The target is a bacterial PIN domain-containing protein.

Target sequence: MYSFDASSMIHAWDNYPPENKHFDSLWEWFSNKMQSKEFVISKKAFEEVSHKIPECGTWLQDNNIKIYDLTSKSILRAKDIKALLGIIEEEYTKGVGENDLFIIAIAQELGTTLVTEEGRQGVLPALKSNYKIPAVCNMASVGVENCNFLNLLK

Starting nanobody, numbered sequentially along the chain: QVKLQQSGGGLVQPGGSLRLSCAASESVSNIVAMGWYRQAPGNQRELVATIIIDIFESYADSVKGRFTISRDNAKNTVYLQMNNLEPGDTAVYYCNLLVKIGPRIHYDYWGQGTQVTVSS

In silico complex, binder last:
Amino acid sequence: MYSFDASSMIHAWDNYPPENKHFDSLWEWFSNKMQSKEFVISKKAFEEVSHKIPECGTWLQDNNIKIYDLTSKSILRAKDIKALLGIIEEEYTKGVGENDLFIIAIAQELGTTLVTEEGRQGVLPALKSNYKIPAVCNMASVGVENCNFLNLLK
Amino acid sequence: QVKLQQSGGGLVQPGGSLRLSCAASESVSNIVAMGWYRQAPGNQRELVATIIIDIFESYADSVKGRFTISRDNAKNTVYLQMNNLEPGDTAVYYCNLLVKIGPRIHYDYWGQGTQVTVSS
């Protein structure tokens, strides 16, 4: 089971637009995976997609993507991850933001592989608050499988 | 300027095989899809086979299991292997490269067309 962040859905929508007939089979494949609940999304990621590209949000709803909201458990998981990163109150830096923490926490709770276009950090930043989504997911205490859109298609 | 040169068509008996080739004159950056289309007399051009992002293959229902799209990046060439050909496969076959030139903006390169005729 795979869950998407906003970057991965926006990447697909912009690079392989469904109104272009060349991509009909790709978007039919997406639709089938969404209907079978193999592809899901967090409410935080869905809201970000819908805000940035309303037509993409509508397409996701029309294709019945399962949307997972925060639970008390995922809120606690996000708080724990925030603490691991040394982020105090609202002192976010160049790394993950608050919405990213919720998206990661929901993927952790569901046991999904998180699909994200955020860059992998071959050399980790000195400050953990500068970790991007893949680096946060790869922390042993977080343990969220993750890939980009290209790897999802493999 | 990029040109697509097609080869490999011709006349074949039902049940026979052909391999179509489409060679680009130079390497093309930002290719997001490669495909084969066909057009029979009196019909609209239809998609036969496509490969998206060098990974995601798709085929028209009428050719699934008989046709295979492939490529050789070293030769800038895309192929269509056609097996168990039927008279209904008779058409002009066109190769296509779809190139991304901007956000949600794409450009099509088309080959000159190759006649495939399946008849006894």

All structures and binding outcomes here are predictions drawn from computer models of the interface, not measurements.

The first round makes the substitution I53->G in the nanobody's CDR2. I53 rests against the target's Y16, in a loop, and L150 and L153, in a helix near the C-terminus. Binding after I53->G is predicted to be stronger, and the variant becomes the working design.

Glycine only grazes Y16 and L150, but its neighbors take up the slack: the binder's I52 now meets Y16 and F56 reaches L153, although V32 loses touch with Y16. A bulky hydrocarbon side chain probably fits poorly here, and removing it may let the rest of CDR2 settle against the target.

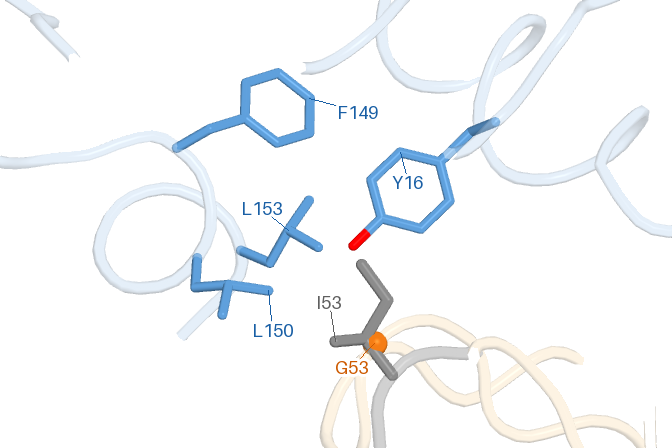
I53->G near the target's Y16, F149, L150 and L153, with the old side chain in gray, the new one in orange and target residues in blue. Throughout, dashed lines are the polar contacts of just the one model drawn; the text follows the consensus of the predictions, so the two can differ.

The next round tries G53->F at the same position, where glycine makes only faint contact with the target's Y16 and L150. The G53->F mutant should bind the target far less avidly than the working design, so glycine stays.

The ring lies against Y16, L150 and L153, much as isoleucine did. Meanwhile the binder's I52 loses Y16, and R104 in CDR3 stops packing against the target's W13 and P17, though it gains a salt bridge to D14. The large, rigid ring seems to make its own contacts at the expense of others. A hydrophobic patch does not always reward a hydrophobic partner.

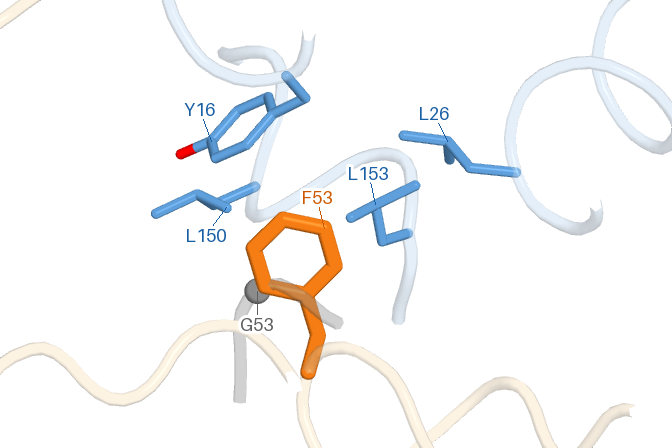
G53->F with the target's Y16, L26, L150 and L153.

In CDR3, R104->D reverses a charge. R104 lies along the target's W13, D14 and P17, hydrogen bonds to the backbone of W13, pairs backbone to backbone with D14 and forms a salt bridge with E19. The predicted consequence for complex formation is a large loss, and R104 is kept.

Aspartate makes none of these interactions and puts its negative charge close to that of D14. Nearby, the binder's H106 loses contact with F23, and D108 loses its hydrogen bond to H22. This acidic stretch of the target appears to need what arginine offers: reach, hydrogen bond donors and a positive charge.

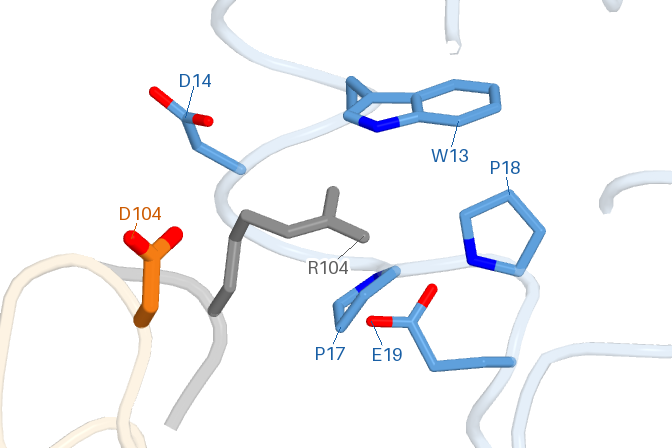
R104->D with the target's W13, D14, P17, P18 and E19.

The following round makes S58->G in CDR2. S58 hydrogen bonds to the target's S25 in the starting model, but only brushes it in the working design. S58->G gives a better binder in the prediction, and it joins G53 in the working design.

Glycine is just as loosely engaged with S25, and the differences lie elsewhere. The binder's A33 now packs against the target's H22 and F23, and framework residue L47 meets K21. In exchange, Y37 gives up its hydrogen bond to H22, and CDR3 loses some packing on P17 and F23. Removing the side chain may let this face of the nanobody sit closer to the helix that carries K21, H22 and S25.

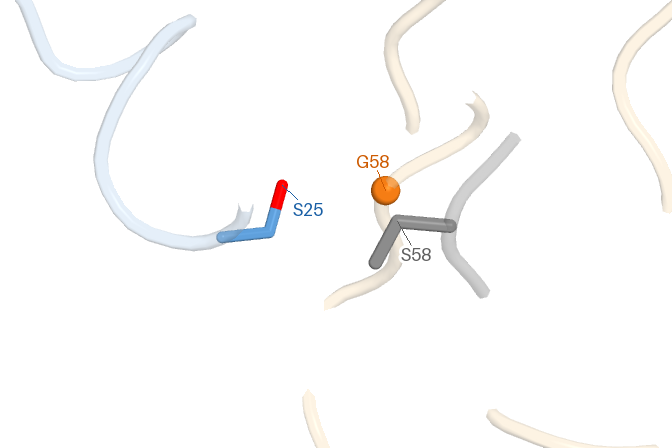
S58->G beside the target's S25.

G58->N then places an amide where glycine hardly reaches the target's S25. The G58->N variant shows poorer predicted binding, and G58 remains.

Asparagine packs against S25 and hydrogen bonds to it, and the bond from the binder's Y37 to H22 returns. However, the contacts that A33 and L47 gained with G58 disappear. Both serine and asparagine trail glycine, which suggests that a side chain here holds the surfaces slightly apart. A new hydrogen bond need not pay for the packing it displaces.

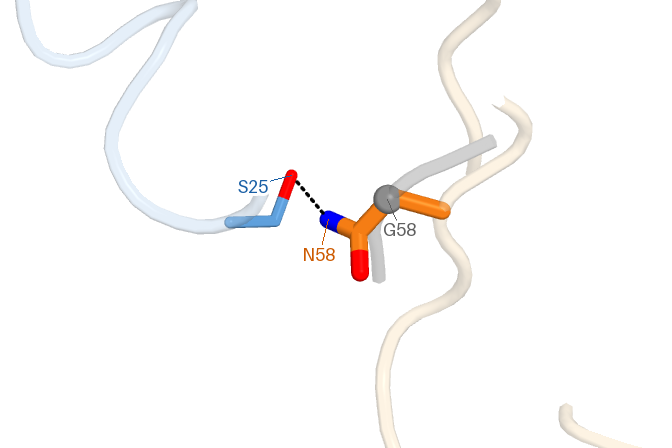
G58->N beside the target's S25.

Also in CDR2, T50->H replaces a threonine that, in the working design, both packs against the target's H22 and hydrogen bonds to it. Binding after T50->H is computed to be weaker, so the threonine stays.

Histidine finds hydrogen bonds of its own, to the backbone of H22 and to S25, but does not keep the packing on H22. Once again the binder's A33 comes away from H22 and F23, and L47 from K21. The ring is probably too large to reproduce threonine's close fit against this helix.

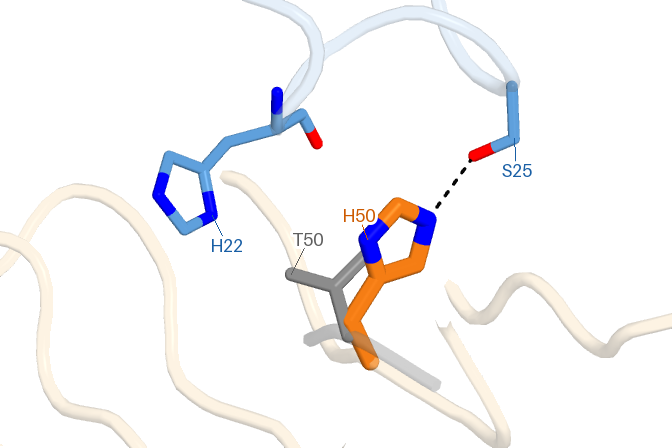
T50->H with the target's H22 and S25.

The next substitution is P103->L in CDR3, where proline has only a glancing contact with the target's D14. The P103->L mutant should bind about as well as the working design, and it is not carried forward.

Leucine packs against D14, while the binder's K100 trades a hydrogen bond with N15 for packing and a salt bridge with D14. These changes may roughly cancel, and a hydrophobic side chain has little obvious to gain beside a charged aspartate.

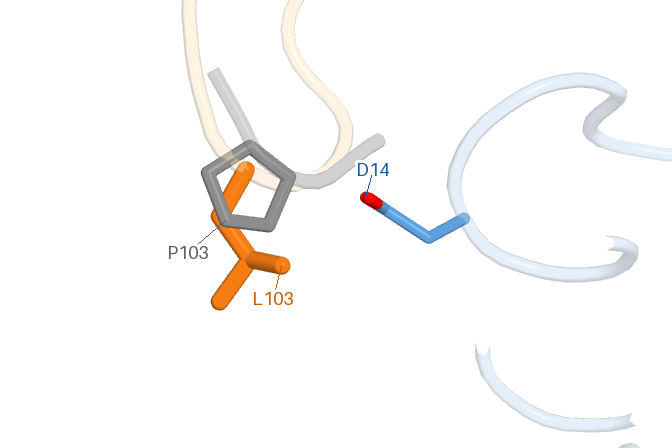
P103->L beside the target's D14.

In CDR1, N30->G removes a side chain that has no lasting contact with the target. For complex formation, the model predicts essentially no difference, and N30 is retained.

Glycine does not engage the target either. The binder's V32 picks up Y16 and K100 loses its hydrogen bond to N15, with no evident net effect. Position 30 appears to lie outside the interface, and glycine brings none of the benefit it did in CDR2.

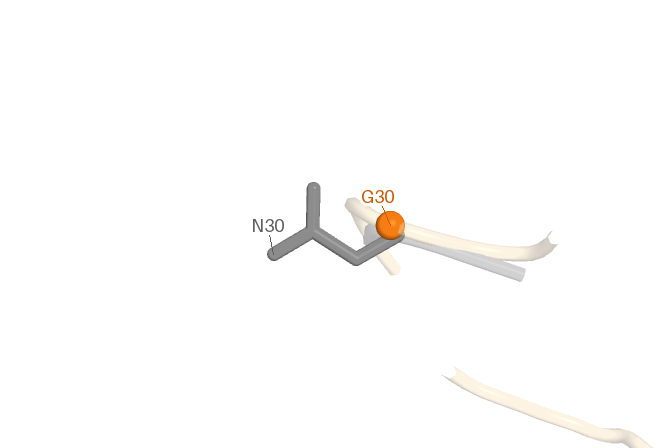
N30->G, with no target residue close enough to be drawn.

Back in CDR2, I52->T alters a residue that sits against the target's Y16, F23 and L26. The result of I52->T is little change in predicted binding, so the working design keeps isoleucine.

Threonine holds on to Y16 and F23 but no longer reaches L26, while the binder's V32 gains contact with Y16. Both residues branch at the beta carbon, and that shared shape may be enough to cover the aromatic rings. The contact with L26 seems dispensable at this position.

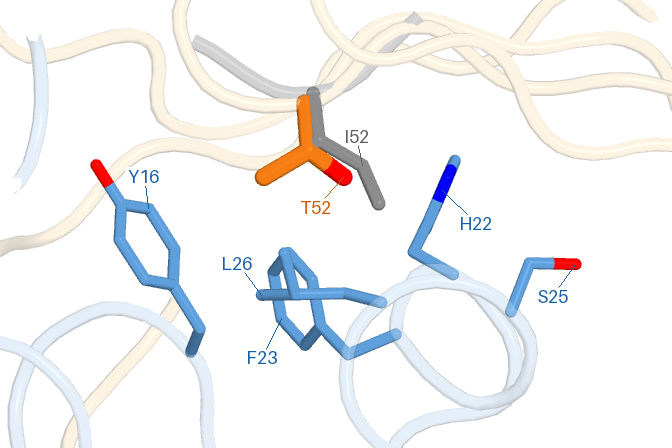
I52->T with the target's Y16, H22, F23, S25 and L26.

The next round returns to position 53 with G53->E. In the current working design, this glycine just skims the target's L150. The G53->E variant shows better predicted binding and becomes the working design, carrying E53 alongside G58.

Glutamate packs against Y16 and L150 and also hydrogen bonds to Y16. Around it, the binder's V32 gains Y16, I55 gains L150 and R104 regains P17, while A33 lets go of F23 and I52 of L26. Size alone, then, cannot explain the poor showing of isoleucine and phenylalanine. Glutamate is unbranched near the backbone and flexible, so it can probably lay its methylene groups on the hydrophobic surface while offering its carboxylate to the tyrosine hydroxyl.

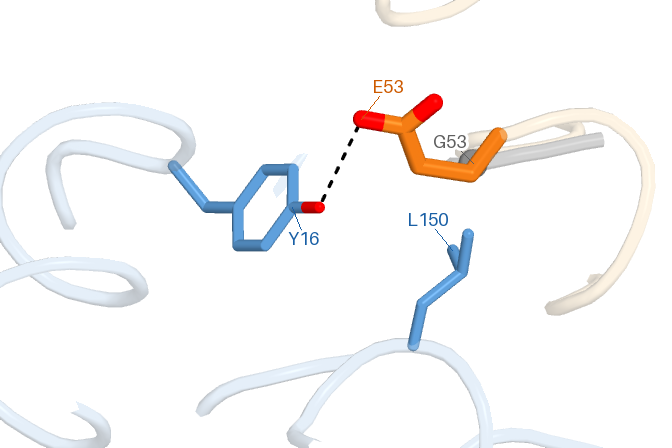
G53->E with the target's Y16 and L150.

T50->A shortens the CDR2 threonine that hydrogen bonds to the target's H22 and packs against it. Binding after T50->A is expected to be weaker, and T50 stays.

Alanine scarcely reaches H22 and has no hydroxyl to bond with it. The binder's Y37 and the backbone of Y59 form hydrogen bonds to H22 and S25 respectively, but L47 loses K21, I55 loses L150, and D61 comes close to the like charge of the target's E28. With both a larger and a smaller replacement faring worse, threonine's combination of compact bulk and a hydroxyl looks well matched to H22.

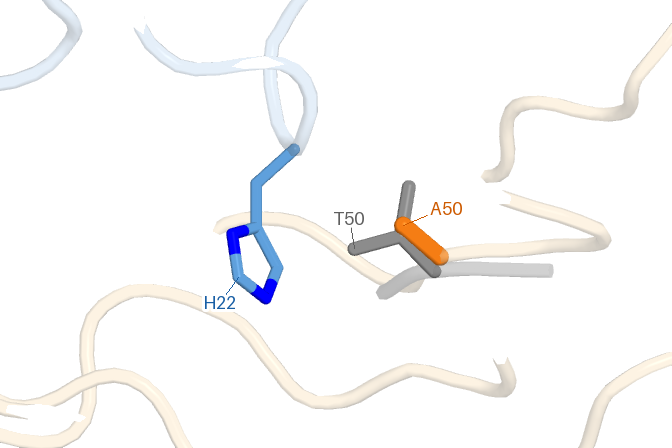
T50->A beside the target's H22.

In CDR3, L98->G strips away a side chain that presses against the target's H22 and F23. The L98->G mutant should bind less avidly than the working design, which keeps its leucine.

Glycine makes no consistent contact with the target. The binder's I105 and Y107 find N15 and N20, and A33 touches F23 again, but R104 loses its hold on W13 and its backbone pairing with D14. Leucine probably does two jobs, covering the target's rings and supporting the CDR3 shape that positions R104.

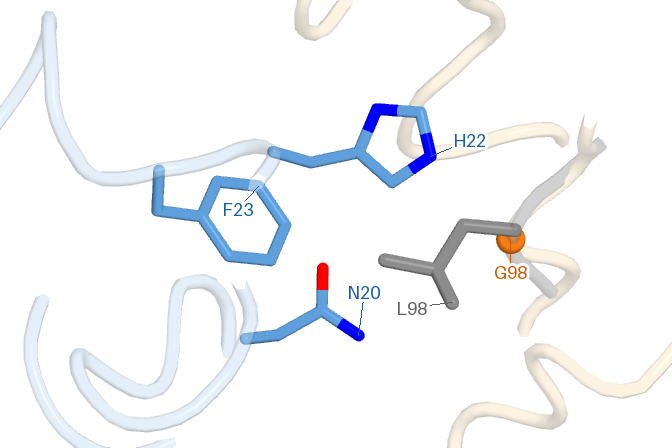
L98->G with the target's N20, H22 and F23.

F56->L exchanges an aromatic side chain in CDR2 for an aliphatic one. F56 spans the target's S25, L26 and W29, all on one helix. The modeled effect on complex formation is a loss, and F56 is kept.

Leucine touches only L26, and the binder's neighboring I55 slips away from L150. Hydrophobicity alone is apparently not enough here: the broad, flat ring seems necessary to stretch from S25 to W29.

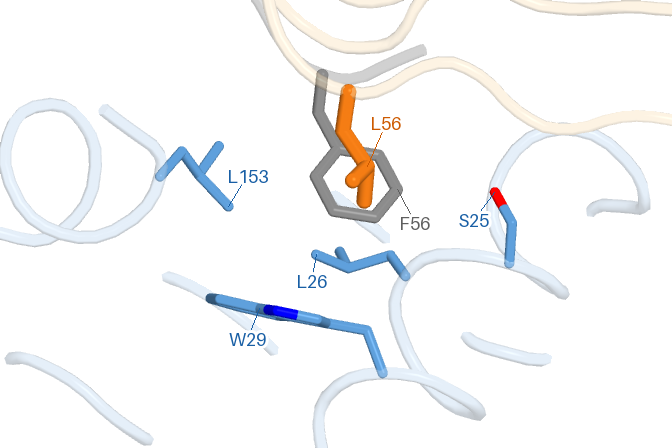
F56->L with the target's S25, L26, W29 and L153.

K100->N removes a positive charge from CDR3, at a lysine that leans on the target's N15. With K100->N, predicted binding is about the same, and the lysine remains.

Asparagine replaces the packing against N15 with a hydrogen bond to it, and the rest of the interface is undisturbed. One modest contact seems to stand in for another, which suggests that the charge of K100 contributes little in this design.

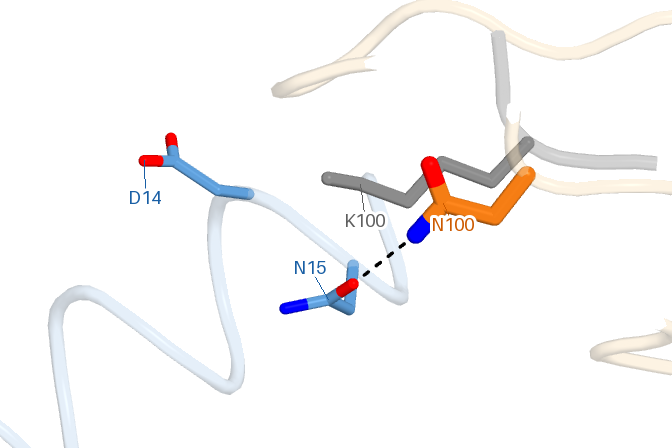
K100->N with the target's D14 and N15.

E53->F puts an aromatic ring in place of the CDR2 glutamate that hydrogen bonds to the target's Y16 and packs against Y16 and L150. The E53->F variant shows much poorer predicted binding, so E53 stays.

Phenylalanine still touches both residues but cannot make the hydrogen bond. The binder's I52 regains L26, while Y37 loses its packing on H22 and R104 on P17. Phenylalanine also fell far behind glycine, which makes no such bond, so the missing bond is unlikely to be the whole cause. The rigid ring itself probably disturbs how the nanobody sits.

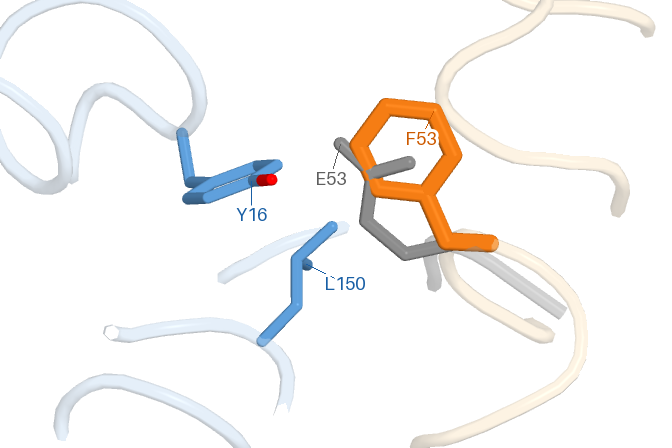
E53->F with the target's Y16 and L150.

The best design overall differs from the start by I53->E and S58->G. It is predicted to bind far better than the starting nanobody, and its interface is modeled with confidence.

Final sequence: QVKLQQSGGGLVQPGGSLRLSCAASESVSNIVAMGWYRQAPGNQRELVATIIEDIFEGYADSVKGRFTISRDNAKNTVYLQMNNLEPGDTAVYYCNLLVKIGPRIHYDYWGQGTQVTVSS

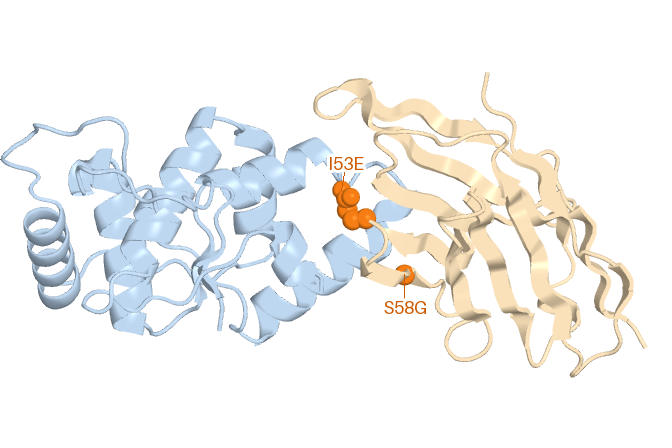
The whole final complex, with the target in pale blue, the binder in pale orange and the side chains that differ from the start as orange spheres.

The predictions favor a binder that fits closely around the target's H22 and F23. A small hydroxyl-bearing residue at binder position 50 and a hydrophobic one at 98, as in T50 and L98, serve this site, supported by packing from A33, Y37 and L47 and a hydrogen bond from N96. Further along that helix, the models prefer an aromatic ring at 56 to cover S25, L26 and W29, and glycine at 58. At position 53 they favor a flexible side chain that can both pack against Y16 and accept a hydrogen bond from it, with glutamate the best of those tried, while the binder's I55 covers L150, L153 and K154. The target's acidic stretch from W13 to E19 appears to call for a long, positively charged residue like R104.

The predictions argue against bulky hydrophobic residues at 53, a negative charge at 104, serine or asparagine at 58, histidine at 50, and trimming the side chains at 50, 56 or 98. Positions 30, 52, 100 and 103 each tolerate the one substitution tried. Throughout, an added contact tends to help predicted binding only when the surrounding interface keeps its fit.